# Shaping a minibinder for an SCP2 domain

Target, an SCP2 sterol-binding domain-containing protein from Actinomycetota: MTTGTSERRRSPAAAFFDDLAGRGCEPLLKNVSGTIRFDLDDGGRVEHWSVSIDEGDVAVSHSRARADAVIRLAKSTFEGMIGGRVNAMAATLRGELVAEGDLSLMTMFQRVFPGPAGT

Starting binder, 76 residues: SLSRAEKFAYLSLIDEVYMNGGKYVEAGLISEDVAKKVQALAHSFYDDPNNADSVLKKSQKEIKKEIDEFLAEARQ

This is the structural model for those sequences.
């Protein structure tokens, strides 16, 4: 099982979360602590990505446990957001994204998407 | 009153301008006065997230036109 291109078979969403967790401390989230779960709907199958932040240190898992905030959207919409093709505020106002829980946590987390803060 | 979607969108705009206000002023998208008002609103919100409703009410009073124009463009 080698040549595979195992990394190339991961979805853009998985690559995003893996990269975020691998950064060490994320400067844009330095004063942020809490847990956000993304529920990504992929054709009726829901993927759960739990993002735990401790003063900018990010850990990611597939836990379905309670989180301080939960964001639900189509996987394709999420992948458009991380690719810079979909504006998160616009998607939210169009009803393509449902956000529940801690508004300040969700507001600060959106900084990591392309566009406003970059990288 | 505002829906949760609207609250999230408005707070995200406030945070975006807080983090990037200098770039938006340089581009002529907002005035320096608006950028300073947004910084004060963002600080209030992040000092105590329970201030979310108060921050949003104050933003509607102080910078509603600028917020509405930005959100109208973003909905397209």
């Amino acid at each position: 099982m080698t040549t595979g291109t195992s990394e190339r078979r991961r979805s853009p969403a998985a690559a995003f979360f893996d990269d975020l967790a691998g950064r060490g401390c994320e400067p844009l989230l330095k004063n942020v602590s809490g847990t956000i779960r993304f529920d990504l709907d992929d054709g009726g199958r829901v993927e759960h990505w739990s993002v735990s932040i401790d003063e900018g240190d990010v850990a990611v898992s597939h836990s379905r446990a309670r989180a301080d905030a939960v964001i639900r959207l189509a996987k394709s919409t999420f992948e458009g957001m991380i690719g810079g093709r979909v504006n998160a505020m616009a998607a939210t106002l169009r009803g393509e994204l449902v956000a529940e829980g801690d508004l300040s946590l969700m507001t600060m987390f959106q900084r990591v998407f392309p566009g406003p803060a970059g990288t | 009153s505002l829906s949760r979607a609207e609250k999230f969108a408005y707070l995200s705009l406030i945070d975006e301008v807080y983090m990037n206000g200098g770039k938006y002023v340089e581009a002529g998208l907002i005035s320096e006065d608006v950028a300073k008002k947004v910084q004060a609103l963002a600080h209030s919100f992040y000092d105590d997230p329970n201030n979310a409703d108060s921050v949003l009410k104050k933003s509607q009073k102080e910078i509603k036109k600028e917020i509405d124009e930005f959100l109208a463009e973003a909905r397209q």

The target's site includes helical residues Met89, Leu93, Leu103, Ser104, Met106, Thr107, Gln110 and Arg111, a strand carrying Ala99 and Glu100, and a loop around Pro116. Every structure and outcome here is computed, and none is confirmed by experiment. Each step changes the incumbent, the best binder so far.

## Step 1

Is Ala9→Lys + Glu16→Arg a downgrade from the starting incumbent?

Prediction: No, essentially a lateral move, so it is not kept. In binder helix 1, Lys9 rests on target Leu93 as alanine does, while position 16 trades target Pro116 for Met89. Binder Arg4 loses its hydrogen bond to target Ala99 with no net penalty.

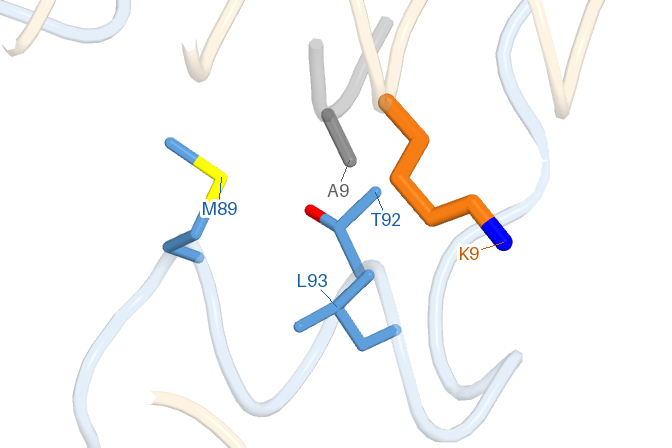
Ala9→Lys beside Met89, Thr92 and Leu93, with the old side chain gray, the new one orange and target residues blue. Only one of the repeated predictions is pictured each time, with dashes for its possible hydrogen bonds; the text counts only contacts that most of the models share.

## Step 2

Is Asp15→Glu likely to make the binder stickier?

Prediction: No, likely far less sticky. Asp15, in helix 1, lies against target Thr107 and forms a salt bridge with Arg111. Glutamate keeps the charge but adds a carbon, and the complex cannot be modelled reliably, suggesting that reach matters here.

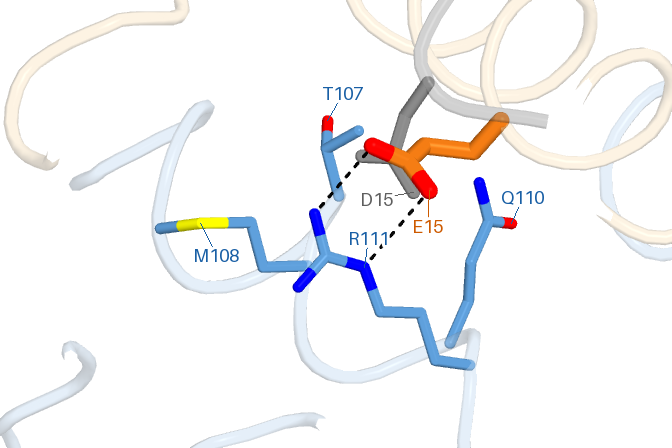
Asp15→Glu with target Thr107, Gln110 and Arg111.

## Step 3

Before Arg4→Lys + Met19→Tyr goes on the order sheet, does it hurt binding?

Prediction: Yes, binding is expected to suffer. In helix 1, Lys4 gives up arginine's contact with target Leu103 and its hydrogen bonds to the Ala99 and Gly101 backbone. Tyr19 keeps methionine's contact with target Arg111, adds a hydrogen bond to it and reaches Leu28. The loss at position 4 may outweigh those gains.

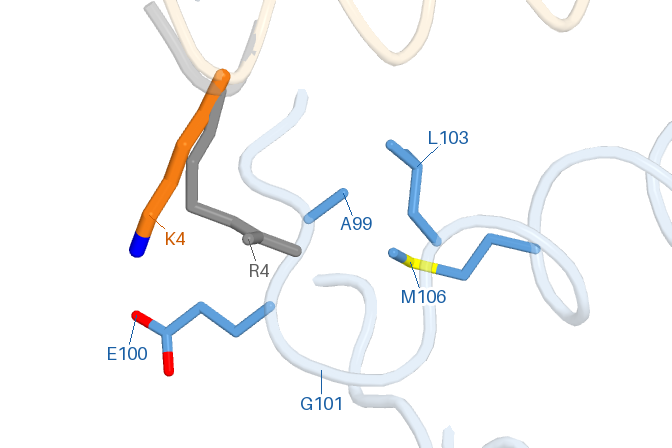
Arg4→Lys with target Ala99, Gly101 and Leu103.

## Step 4

Should Leu11→Phe + Phe45→Met be considered a downgrade?

Prediction: Yes, a downgrade, with no dependable placement on the target. In the incumbent, Leu11 covers target Leu103, and Phe45 in helix 2 covers Ser104 and Thr107. Both replacements are hydrophobic, so shape may be the problem, though neither can be blamed individually.

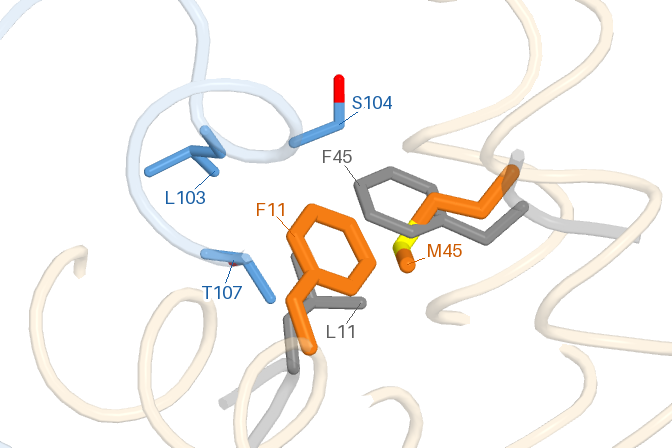
Leu11→Phe + Phe45→Met with target Leu103, Ser104 and Thr107.

## Step 5

Would Glu6→Gln make the binder stickier?

Prediction: No, likely less sticky. Glu6 in helix 1 only grazes target Leu93, whereas neutral glutamine settles against it. That closer contact does not explain the decline.

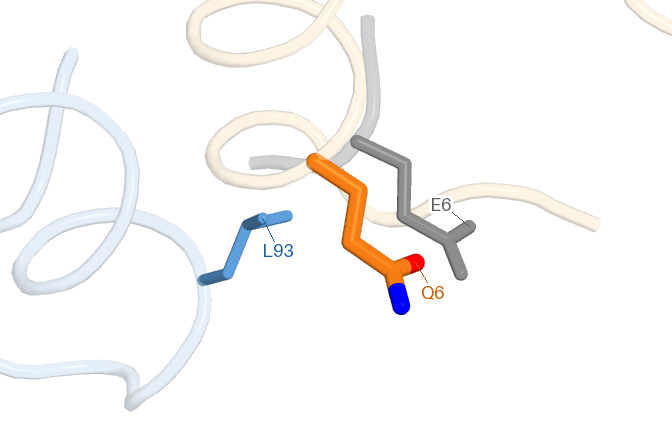
Glu6→Gln beside target Leu93.

## Step 6

Does Arg4→Asn + Asp15→Ala hurt binding?

Prediction: Yes, modelled binding suffers badly, and the binder's placement becomes uncertain. Asparagine shortens the side chain that reaches target Ala99 and Gly101, and alanine removes the charge pairing with Arg111. Step 2 makes position 15 a suspect, but either change could contribute.

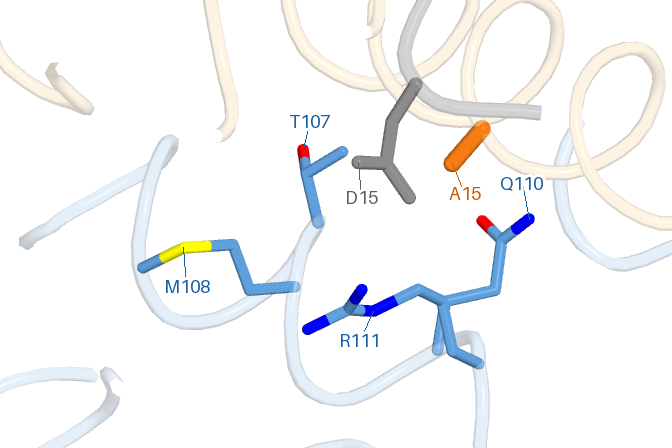
Asp15→Ala with target Thr107, Gln110 and Arg111.

## Step 7

Is Arg75→Ala a downgrade from the incumbent?

Prediction: No, an upgrade, and it becomes the incumbent. Arg75, at the end of helix 3, leans on target Leu93. Alanine makes no lasting contact, while binder Leu13 now meets target Met89. Removing a long, charged side chain from a hydrophobic patch may let the binder seat better.

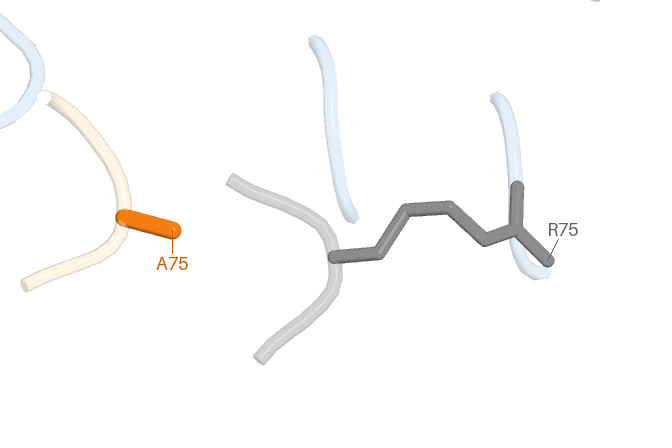
Arg75→Ala in superposed binders, with no target residue near enough to draw.

## Step 8

Is Asp15→Leu + Phe45→His likely to make the binder stickier?

Prediction: No, likely much less sticky, with no trustworthy model of the complex. Leucine cannot reproduce Asp15's salt bridge to target Arg111 or the hydrogen bond it now makes to Gln110. Histidine puts a smaller, more polar ring where Phe45 covers target Leu103, Ser104 and Thr107. Their effects cannot be separated.

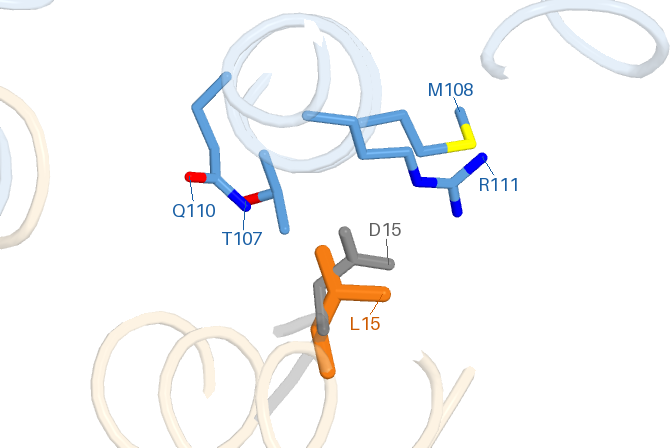
Asp15→Leu, superposed on the incumbent's pose, with target Thr107, Gln110 and Arg111.

## Step 9

Before ordering Arg4→Leu, should we expect it to hurt binding?

Prediction: No, it is expected to help, and it is carried forward. Leucine gives up the backbone hydrogen bonds to target Ala99 and Gly101 but nestles against Glu100, Leu103 and Met106. Binder Phe8 shifts from target Thr92 and Ala99 toward Ile71 and Thr107. Hydrophobic packing apparently serves position 4 better than polar contacts.

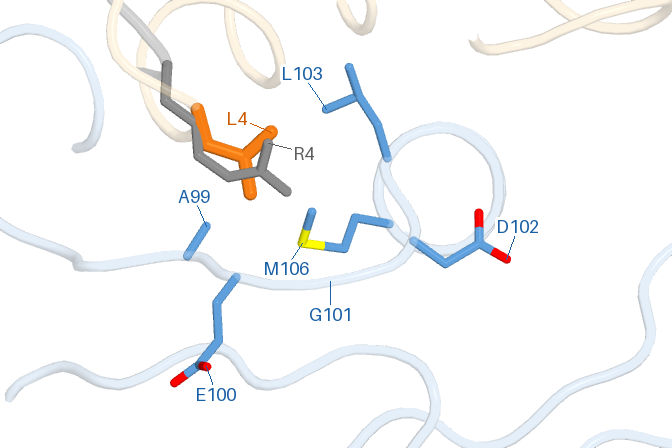
Arg4→Leu with target Glu100, Leu103 and Met106.

## Step 10

Should Glu16→Asn count as a downgrade?

Prediction: No, an upgrade, and the new incumbent. By now Glu16 has no stable partner on the target, and asparagine only brushes Met89 and Pro116. Such light contacts leave the gain largely unexplained.

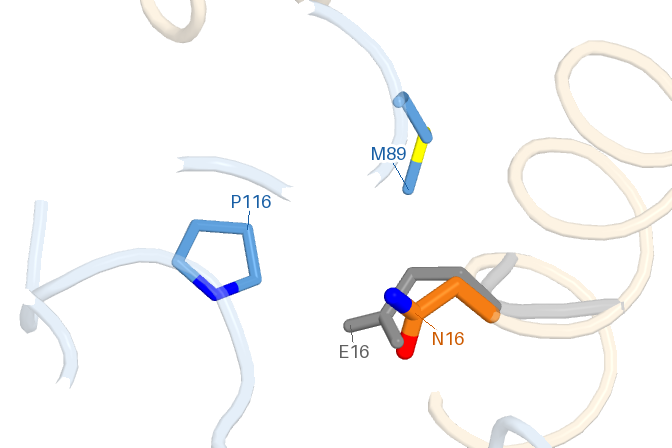
Glu16→Asn with target Met89 and Pro116.

## Step 11

Is Ala5→Lys likely to make the binder stickier?

Prediction: No, likely less sticky. Ala5 in helix 1 skims target Thr92, Leu97 and Ala99. Lysine skims Thr92, Leu93 and Gly95, and binder Glu6 loses its contact with target Leu93. A long, charged side chain may fit poorly on this largely nonpolar surface.

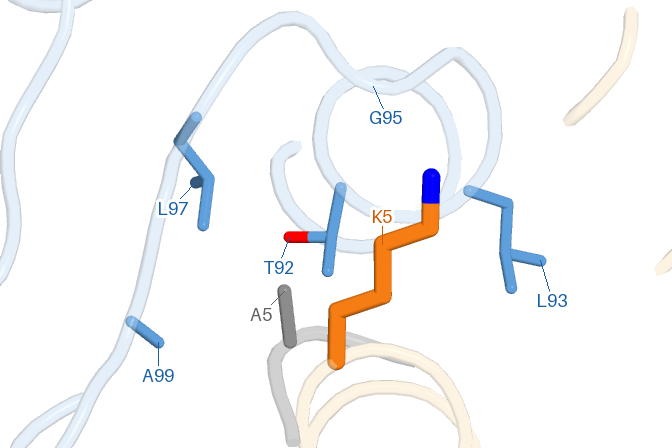
Ala5→Lys with target Thr92, Leu93, Gly95, Leu97 and Ala99.

## Step 12

Would ordering His43→Asp mean sacrificing binding?

Prediction: No, it is modelled as essentially neutral, and the incumbent stays. Neither side chain at this helix 2 position engages the target consistently, which probably explains why the added charge matters little.

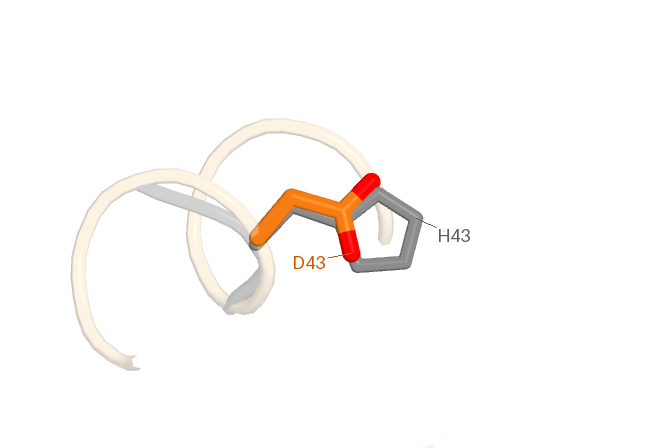
His43→Asp, with no target residue near enough to draw.

## Step 13

Is Glu73→Ser a downgrade from the incumbent?

Prediction: No, essentially a lateral move, and it is not adopted. Glu73 in helix 3 just reaches target Thr119, and the shorter serine does not. That marginal contact seems dispensable.

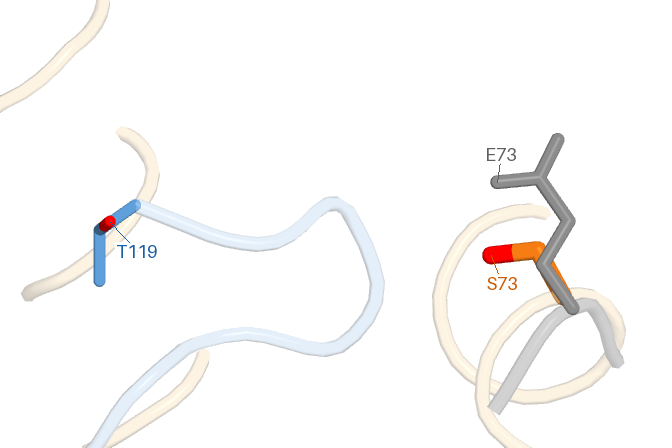
Glu73→Ser with target Thr119.

## Step 14

Should Phe45→Tyr make the binder stickier?

Prediction: No, likely less sticky. Tyrosine stays on target Ser104 and hydrogen-bonds to its backbone, but loses phenylalanine's contacts with Leu103 and Thr107. Binder Asp15 also loses its hydrogen bond to target Gln110, and binder Tyr46 leaves target Ser104. The hydroxyl seems to cost more than it contributes.

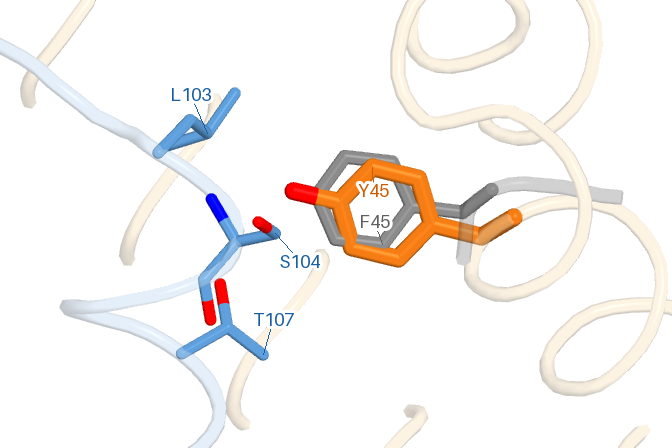
Phe45→Tyr with target Leu103, Ser104 and Thr107.

## Step 15

Before Leu13→Ala + Met19→Arg goes on the order sheet, does it hurt binding?

Prediction: No, it is expected to help, and both changes are kept. Shrinking position 13 in helix 1 loosens its contact with target Met89. Arg19 lies against target Arg111 as methionine does, despite their like charges. Binder Leu11, Ser12 and Asn20 gain contacts with target Thr107, Met89 and Thr119, respectively, while binder Asp15 and Phe45 lose some packing. The benefit may come from this resettling, and neither change can claim it alone.

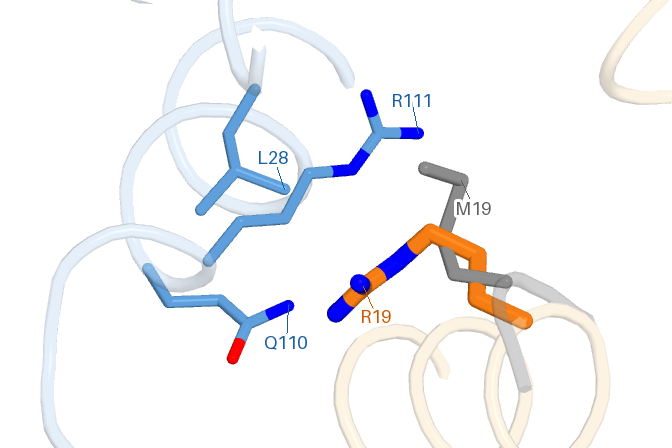
Met19→Arg with target Leu28, Gln110 and Arg111.

## Step 16

Should Phe8→Pro be considered a downgrade?

Prediction: Yes, a severe one, leaving no credible bound arrangement. Phe8 sits among target Ile71, Leu97, Met106, Thr107 and Gln110. Proline removes that large hydrophobic ring and, lacking a backbone NH, probably also disrupts helix 1.

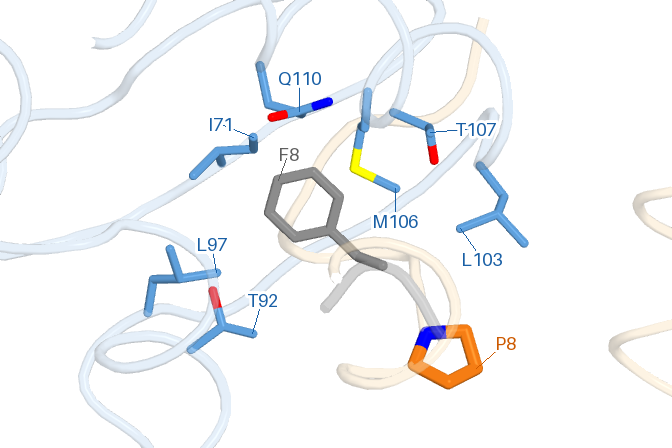
Phe8→Pro, superposed on the incumbent's pose, with target Ile71, Leu97, Met106, Thr107 and Gln110.

## Step 17

Is Phe70→Leu likely to make the binder stickier?

Prediction: No, likely less sticky. Phe70 in helix 3 now rests on target Pro116, a contact leucine does not hold. Binder Ala74 also leaves that proline, and binder Tyr24 loses target Ala117 and Thr119. New contacts with target Asn87, Thr92 and Ser104 apparently do not compensate. Aromatic rings pair well with proline, so Phe70 may steady the binder against this loop.

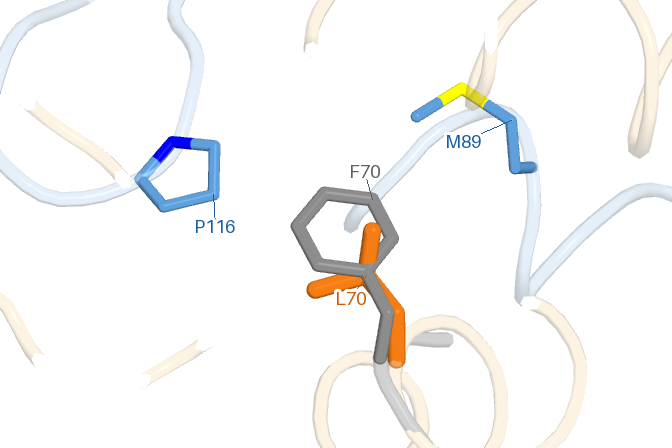
Phe70→Leu with target Met89 and Pro116.

## What this target wants

The best design carries Arg4→Leu + Leu13→Ala + Glu16→Asn + Met19→Arg + Arg75→Ala. It is predicted to be far better than the start, with a confidently modelled interface.

Final binder: SLSLAEKFAYLSAIDNVYRNGGKYVEAGLISEDVAKKVQALAHSFYDDPNNADSVLKKSQKEIKKEIDEFLAEAAQ

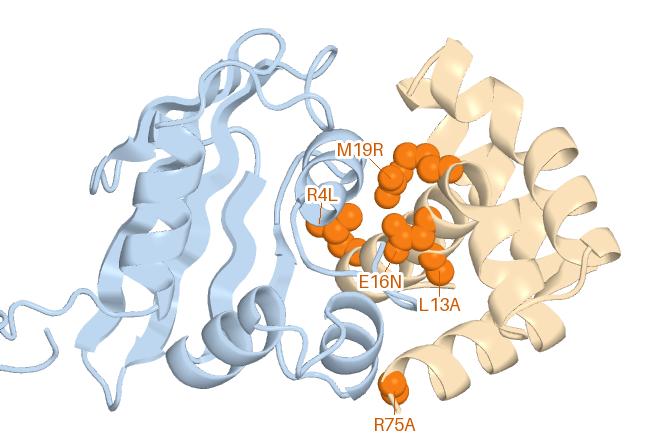
The whole final complex, with the target pale blue, the binder pale orange and side chains that differ from the start as orange spheres.

The predictions favor a hydrophobic face on binder helix 1: Leu4 against target Leu103 and Met106, Phe8 among Ile71, Leu97 and Met106, and Leu11 on Leu103 and Thr107. Beside it they favor the short, acidic Asp15, paired with target Arg111. Every variant that replaces it fares far worse, even with glutamate.

They also favor phenylalanine at binder position 45, over target Ser104, and at 70, against target Pro116. At the edges they prefer alanine at 5 and 75, glutamate at 6 and asparagine at 16, and they favor Ala13 and Arg19 as a pair. Positions 43 and 73 tolerate the changes tried.

The predictions argue against proline at binder position 8, lysine at 5, and assuming that a similar side chain or a new hydrogen bond will preserve the fit.